Q: A tyrosine stands out from a helix at this site on the target, a DUF5659 domain-containing protein from an Ignavibacteriota bacterium. The binder is a nanobody, numbered sequentially.

Target: MIQQKQFYENKDFYLSAFLMASGLDLVEHRRQGPISVFRFIKNNELINLVDQYYTDSGWVKPMRYSTYIRTLKSILHNALSESKSENYYVKQNQKGNLSRG

Starting nanobody: DVQLQASGGGSVQAGGSLRLSCVASQNLSSFKAVGWYRQVPGSQRERVALIIGGIIDYAGSVEGRFTISRDNAKNSIYLQMNNLKPEDSAVYYCRAGRRSVYWGQGTQVTVSS

Computed backbone of the complex, before any changes:
Amino acid sequence: MIQQKQFYENKDFYLSAFLMASGLDLVEHRRQGPISVFRFIKNNELINLVDQYYTDSGWVKPMRYSTYIRTLKSILHNALSESKSENYYVKQNQKGNLSRG
Amino acid sequence: DVQLQASGGGSVQAGGSLRLSCVASQNLSSFKAVGWYRQVPGSQRERVALIIGGIIDYAGSVEGRFTISRDNAKNSIYLQMNNLKPEDSAVYYCRAGRRSVYWGQGTQVTVSS
């Protein structure tokens, strides 16, 4: 069980913002050429949220979604200015320390 | 609207195998979420196997025994069910979603001891 975490990787910026706004942590962002890849821990909660997103049945507080869109844009901007293959991790906090919604 | 036609159910003894098929009336390649659910009378439908965003996920009770696949050229979703158990008995529904969710009519699977 330990050290055998499964990951979900995707290239969908707005899905990733939705996942973060729904309370999931972005584990890693990396560049694959001109494309960004976003990594999350794969579990039942993630699968349910991804399913909700793609079937237009999910919801999230508007300001939380806007906040995480801006957070991801900042991550992408910083990754482009580094000029190398980068792993970028968003510092994680307990719920309530950072605006996530 | 998209219509989904499920087939391949039937009766089988425990340990047996069945292959379910689901044919869509429209191009499946635009659907990011496709899968199989099952329902026993009196219970809610439960997710069995899902292809979503290019990733495959199985319910823990079927992992290692069931395999989902899709063939976009044939507009079809499949569920290969091996080593069937009596608790797998249910009506199996295929599902496809993008902005709306579409369900097949269901196909009965009955597994006897």

What are the outcomes based on?

A: Structures and binding outcomes alike are computed, not measured. Each candidate carries mutations in the nanobody and is compared with the parent, the best design so far.

Q: What does isoleucine 55 to leucine do?

A: Predicted binding is unchanged. This CDR2 residue still rests on target Tyr8 and now also reaches Ile47, without evident benefit. The parent stays.

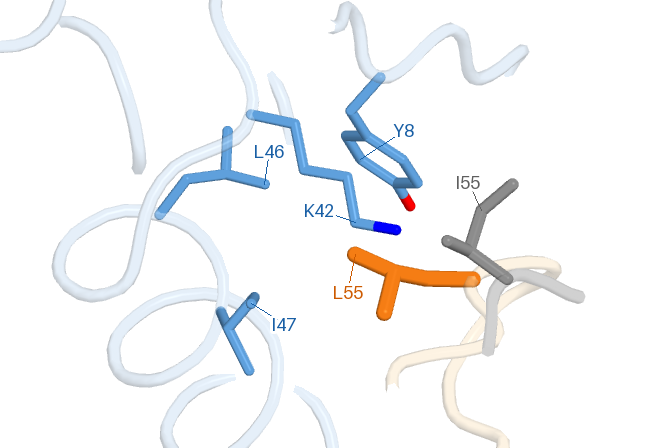
Isoleucine 55 to leucine near target Tyr8 and Ile47, with the old side chain gray, the new orange and the target blue. In every panel, a dashed line is a polar contact in that particular model; the discussion ignores those that don't recur across predictions.

Q: And arginine 95 to threonine?

A: The candidate is a far poorer predicted binder. In CDR3, Arg95 forms a salt bridge with target Asp51, which short, neutral threonine cannot replace. No reliable binding arrangement emerges.

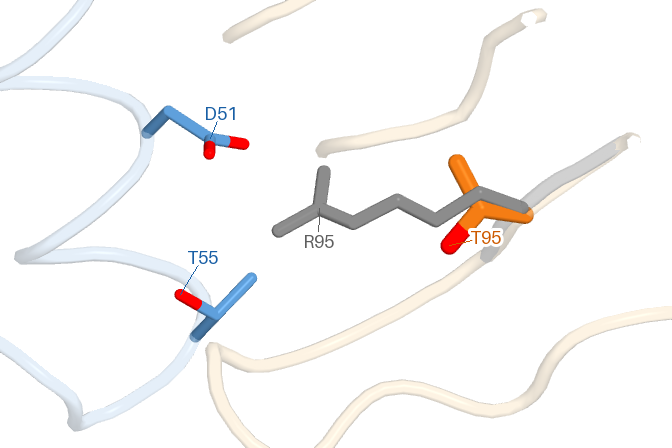
Arginine 95 to threonine, overlaid on the parent's pose, near target Asp51.

Q: Alanine 33 to isoleucine, with arginine 98 to phenylalanine?

A: Predicted binding is improved, and both carry forward. Both original residues only graze the target. Now Ile33 in CDR1 presses against target Asp51 and Tyr54, Phe98 in CDR3 meets Tyr54, and the binder's Arg99 gains a backbone-to-backbone hydrogen bond with that tyrosine. Nonpolar cover probably suits its ring, though neither mutation can be credited alone.

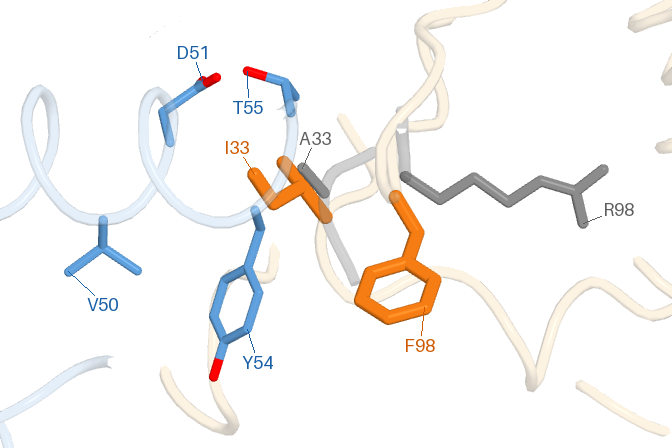
Alanine 33 to isoleucine and arginine 98 to phenylalanine beside target Asp51 and Tyr54.

Q: Isoleucine 55 to tryptophan?

A: The candidate is about as likely to bind, by the model. The larger side chain keeps target Tyr8 but loses Lys42, and the parent stays.

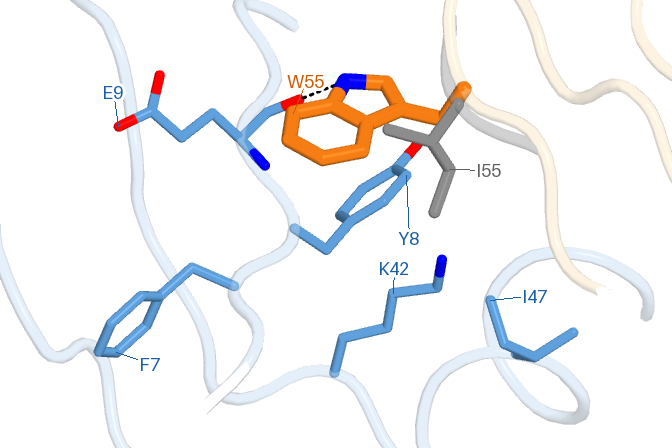
Isoleucine 55 to tryptophan near target Tyr8 and Lys42.

Q: Isoleucine 52 to tryptophan, plus valine 101 to glutamine?

A: Predicted binding is sharply reduced. In the parent, CDR2's Ile52 fits against target Ile47, Val50 and Asp51, while CDR3's Val101 touches Thr55. The candidate has no dependable placement; tryptophan may be too bulky against the helix.

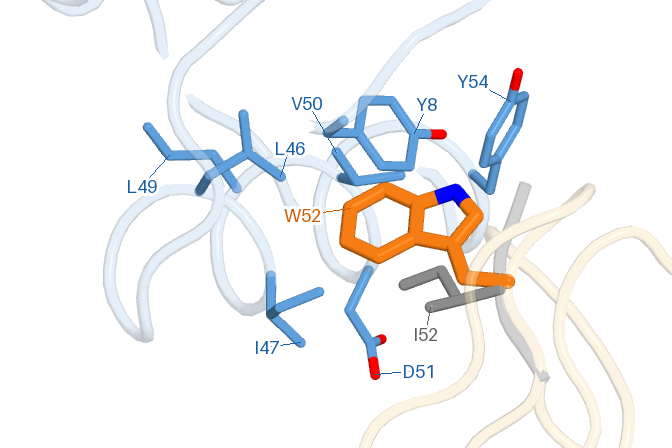
Isoleucine 52 to tryptophan, overlaid on the parent's pose, near target Ile47, Val50 and Asp51.

Q: Aspartate 57 to phenylalanine, with phenylalanine 98 to arginine?

A: This is a much poorer predicted binder. Phe57 in CDR2 still touches target Lys42 and Ile47, but forfeits the salt bridge to Lys42. Arg98 only brushes Tyr54, and the binder's Arg99 loses its backbone hydrogen bond. Either mutation could be responsible.

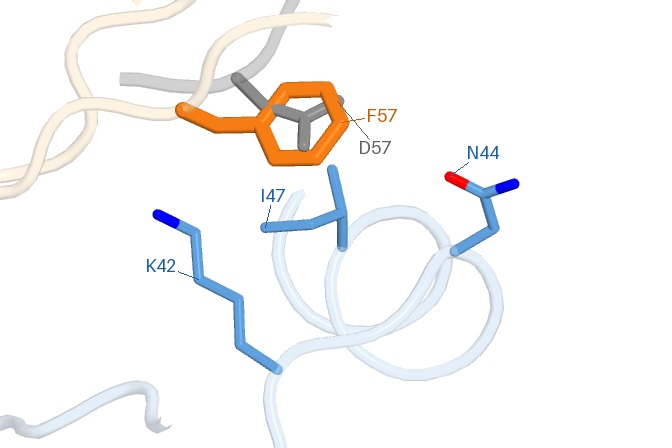
Aspartate 57 to phenylalanine near target Lys42 and Ile47.

Q: Lysine 32 to methionine and leucine 50 to lysine?

A: The pair is far less likely to bind, by the model. The parent's Lys32, in CDR1, lies against target Tyr54, and Leu50, in CDR2, skims Ile47 and Asp51. With no trustworthy complex predicted, the cause is uncertain, though burying a lysine at 50 could be costly.

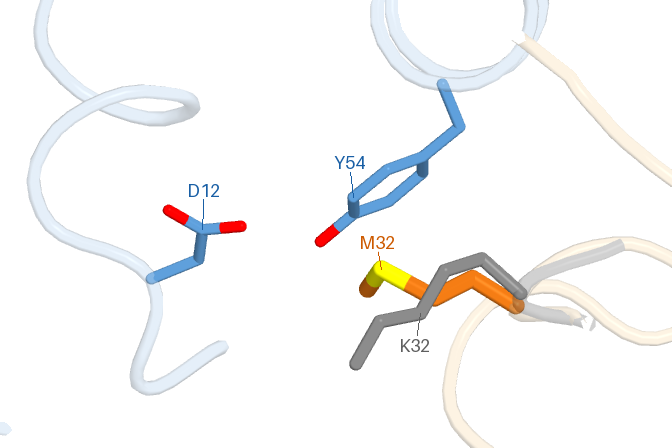
Lysine 32 to methionine, overlaid on the parent's pose, near target Asp12 and Tyr54.

Q: Glycine 97 to alanine?

A: It is a better predicted binder and becomes the parent. Both residues hardly touch target Thr55, so the contacts offer no explanation. Alanine may steady CDR3 by restricting its backbone.

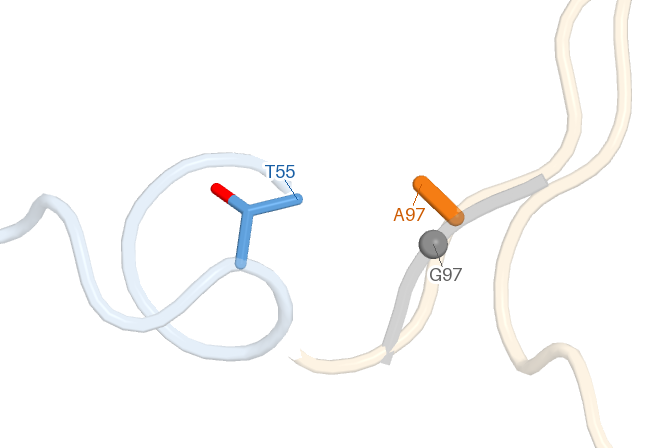
Glycine 97 to alanine near target Thr55.

Q: Glycine 53 to aspartate, together with isoleucine 55 to tryptophan?

A: Predicted binding is improved, and both are kept. Trp55 retains isoleucine's contacts with target Tyr8 and Lys42 and adds a hydrogen bond to the backbone of Phe7, on a strand. Gly53 grazes target Tyr8 and Glu9, whereas Asp53 has no lasting contact. Tryptophan alone makes no difference in an earlier parent, so Asp53 or Ala97 may help position it.

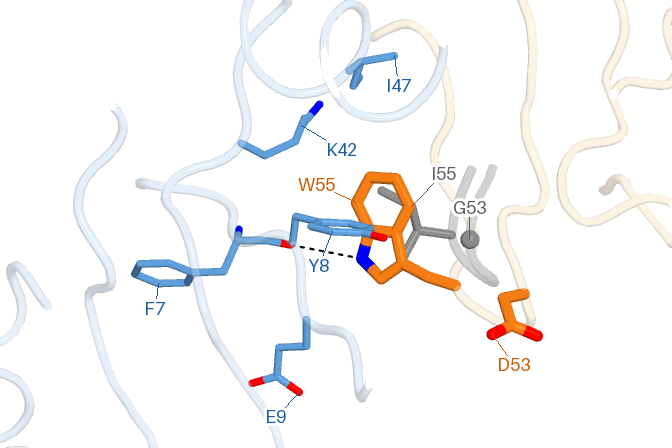
Glycine 53 to aspartate and isoleucine 55 to tryptophan near target Phe7, Tyr8 and Lys42.

Q: Leucine 50 to tyrosine?

A: Predicted binding is reduced. Where leucine skims target Ile47, tyrosine presses on Ile47 and Asp51 and hydrogen-bonds to the latter. However, the binder's framework Arg47 loses its hydrogen bond to target Asn44, so the ring may disturb its neighbors.

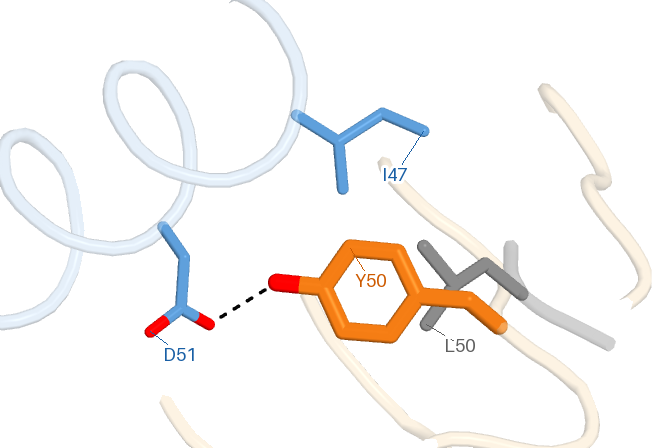
Leucine 50 to tyrosine beside target Ile47 and Asp51.

Q: Arginine 99 to lysine?

A: Predicted binding holds level, and arginine stays. The hydrogen bond to target Tyr54 persists, as expected for a bond between backbones.

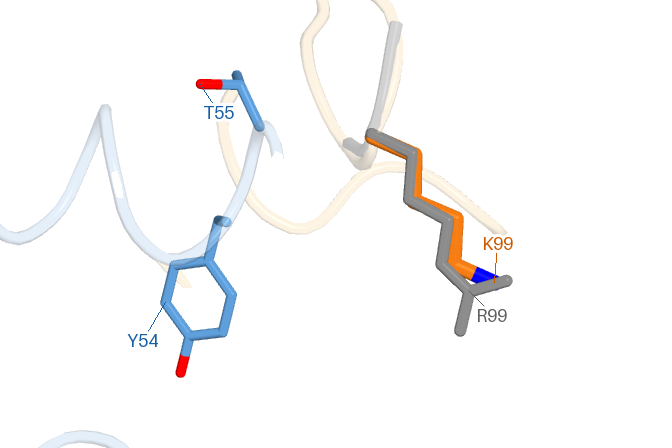
Arginine 99 to lysine near target Tyr54 and Thr55.

Q: Isoleucine 33 to valine, with tryptophan 55 to leucine?

A: The result is a poorer predicted binder. The shorter Val33 keeps target Tyr54 but loses Asp51. Leu55 still meets Tyr8 and Lys42, but lacks tryptophan's ring NH for bonding to Phe7. Both losses may contribute.

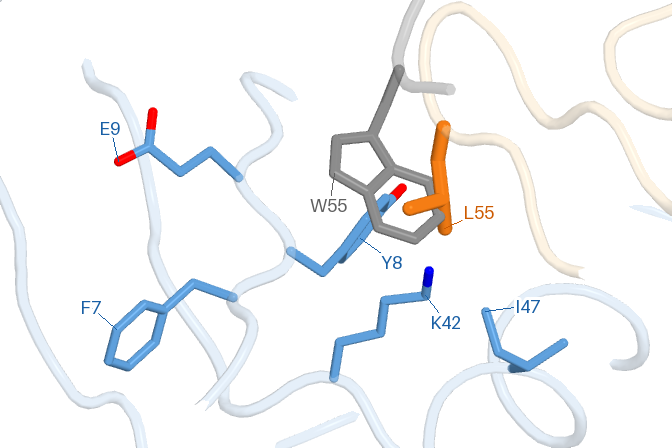
Tryptophan 55 to leucine near target Phe7, Tyr8 and Lys42.

Q: Valine 101 to glutamine by itself?

A: Predicted binding is essentially unchanged, and valine stays. Glutamine gives up the contact with target Thr55, which seems dispensable. That points to Trp52 as the likelier problem in their earlier pairing, although the parent differs.

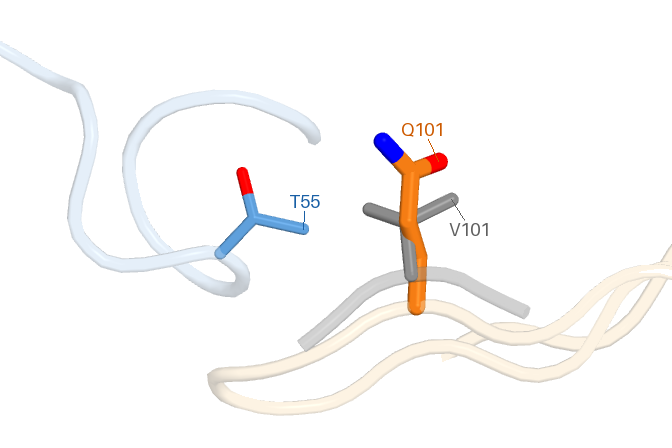
Valine 101 to glutamine near target Thr55.

Q: Arginine 95 to aspartate?

A: The candidate is much less likely to bind, by the model. The salt bridge to target Asp51 disappears, and the binder's Trp55 loses its hydrogen bond to Phe7. Neutral threonine also fares badly here, so losing the long, positive side chain probably matters more than any repulsion.

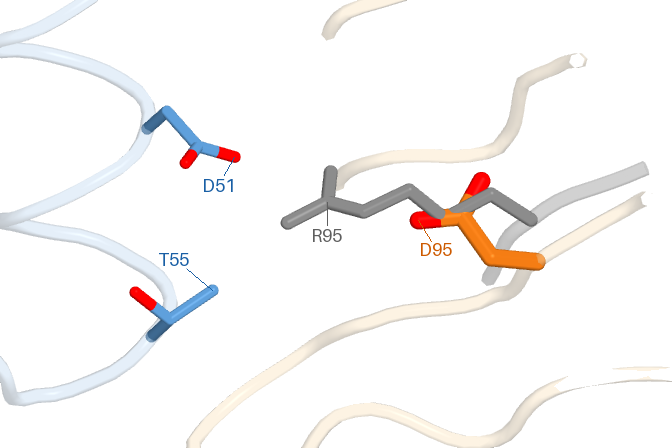
Arginine 95 to aspartate near target Asp51.

Q: Lysine 32 to arginine?

A: It is a comparable predicted binder, so lysine stays. Arginine still lies against target Tyr54, adding a hydrogen bond to it and a salt bridge to Asp12. The cost of shedding water may offset these polar gains.

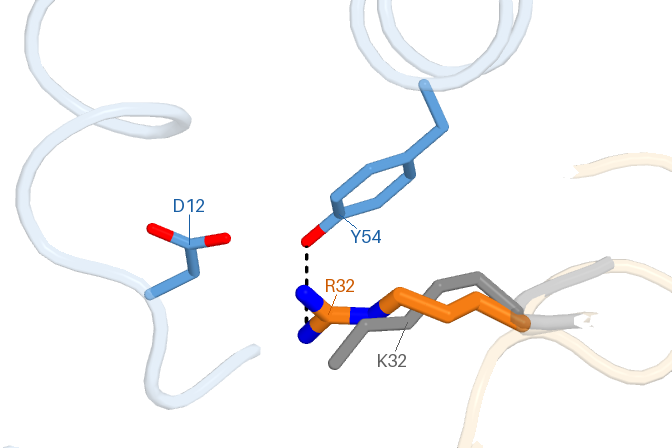
Lysine 32 to arginine near target Asp12 and Tyr54.

Q: Leucine 50 to isoleucine and aspartate 57 to proline?

A: Together they reduce predicted binding. Ile50, like leucine, scarcely reaches target Ile47. Pro57 touches Ile47 but abandons the salt bridge to Lys42, and the binder's Ile52 slips off Val50 and Tyr54. Proline is the likelier cause, though it is not isolated.

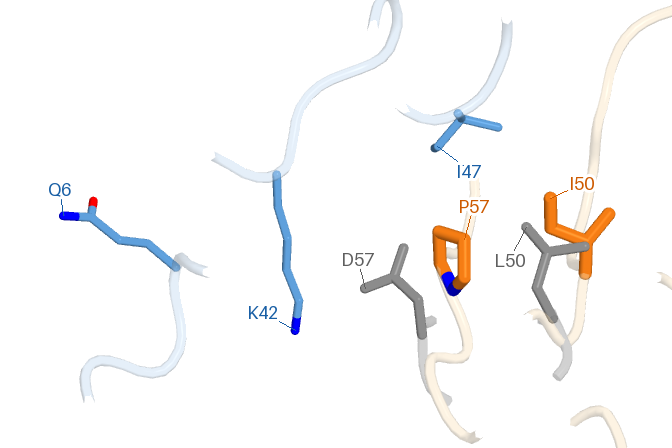
Leucine 50 to isoleucine and aspartate 57 to proline near target Lys42 and Ile47.

Q: Tryptophan 55 to glutamate, with tyrosine 58 to arginine?

A: This candidate is less likely to bind, by the model. Glu55 keeps target Tyr8, but loses Lys42 and the Phe7 hydrogen bond, and brings negative charge close to Glu9. Neither residue at CDR2 position 58 makes steady contact, which suggests glutamate is the problem.

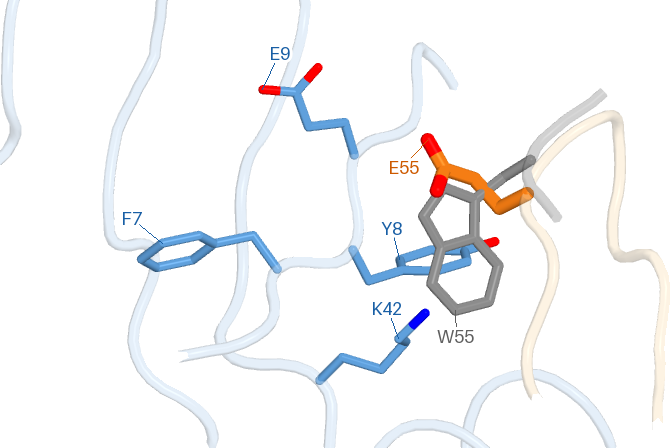
Tryptophan 55 to glutamate near target Phe7, Tyr8, Glu9 and Lys42.

Q: Which design is best overall?

A: The one carrying Ile33, Asp53, Trp55, Ala97 and Phe98. It is a far better predicted binder than the start, with a confidently modelled interface.

Its sequence: DVQLQASGGGSVQAGGSLRLSCVASQNLSSFKIVGWYRQVPGSQRERVALIIDGWIDYAGSVEGRFTISRDNAKNSIYLQMNNLKPEDSAVYYCRAAFRSVYWGQGTQVTVSS

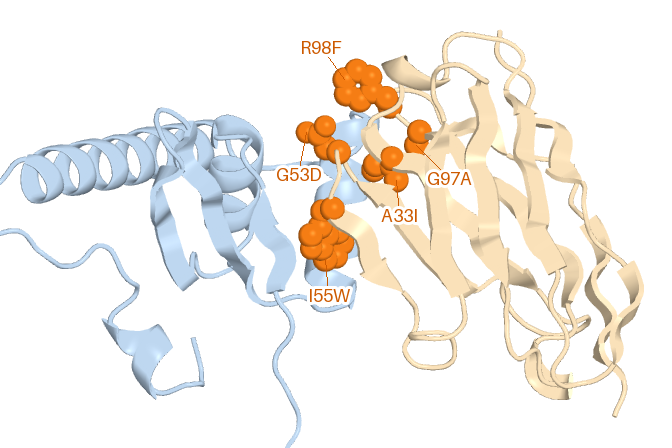
The final complex, with the target pale blue, the binder pale orange and the mutated side chains as orange spheres.

Q: What does this target want from a binder?

A: The predictions favor nonpolar cover around target Tyr54 and the adjoining helix, from the binder's Ile33, Ile52, Phe98 and the stem of Lys32. They favor two salt bridges: binder Arg95 to target Asp51, the best supported, and binder Asp57 to target Lys42. At binder position 55, tryptophan, alongside Asp53, supplies both a ring against target Tyr8 and a hydrogen bond to Phe7. Alanine is preferred to glycine at 97, while 32, 99 and 101 tolerate the single substitutions tried.

They argue against removing Arg95 or putting tyrosine at 50 and, less certainly because the mutations come in pairs, against bulk at 52, losing the acid at 57, or placing an acid at 55 near target Glu9.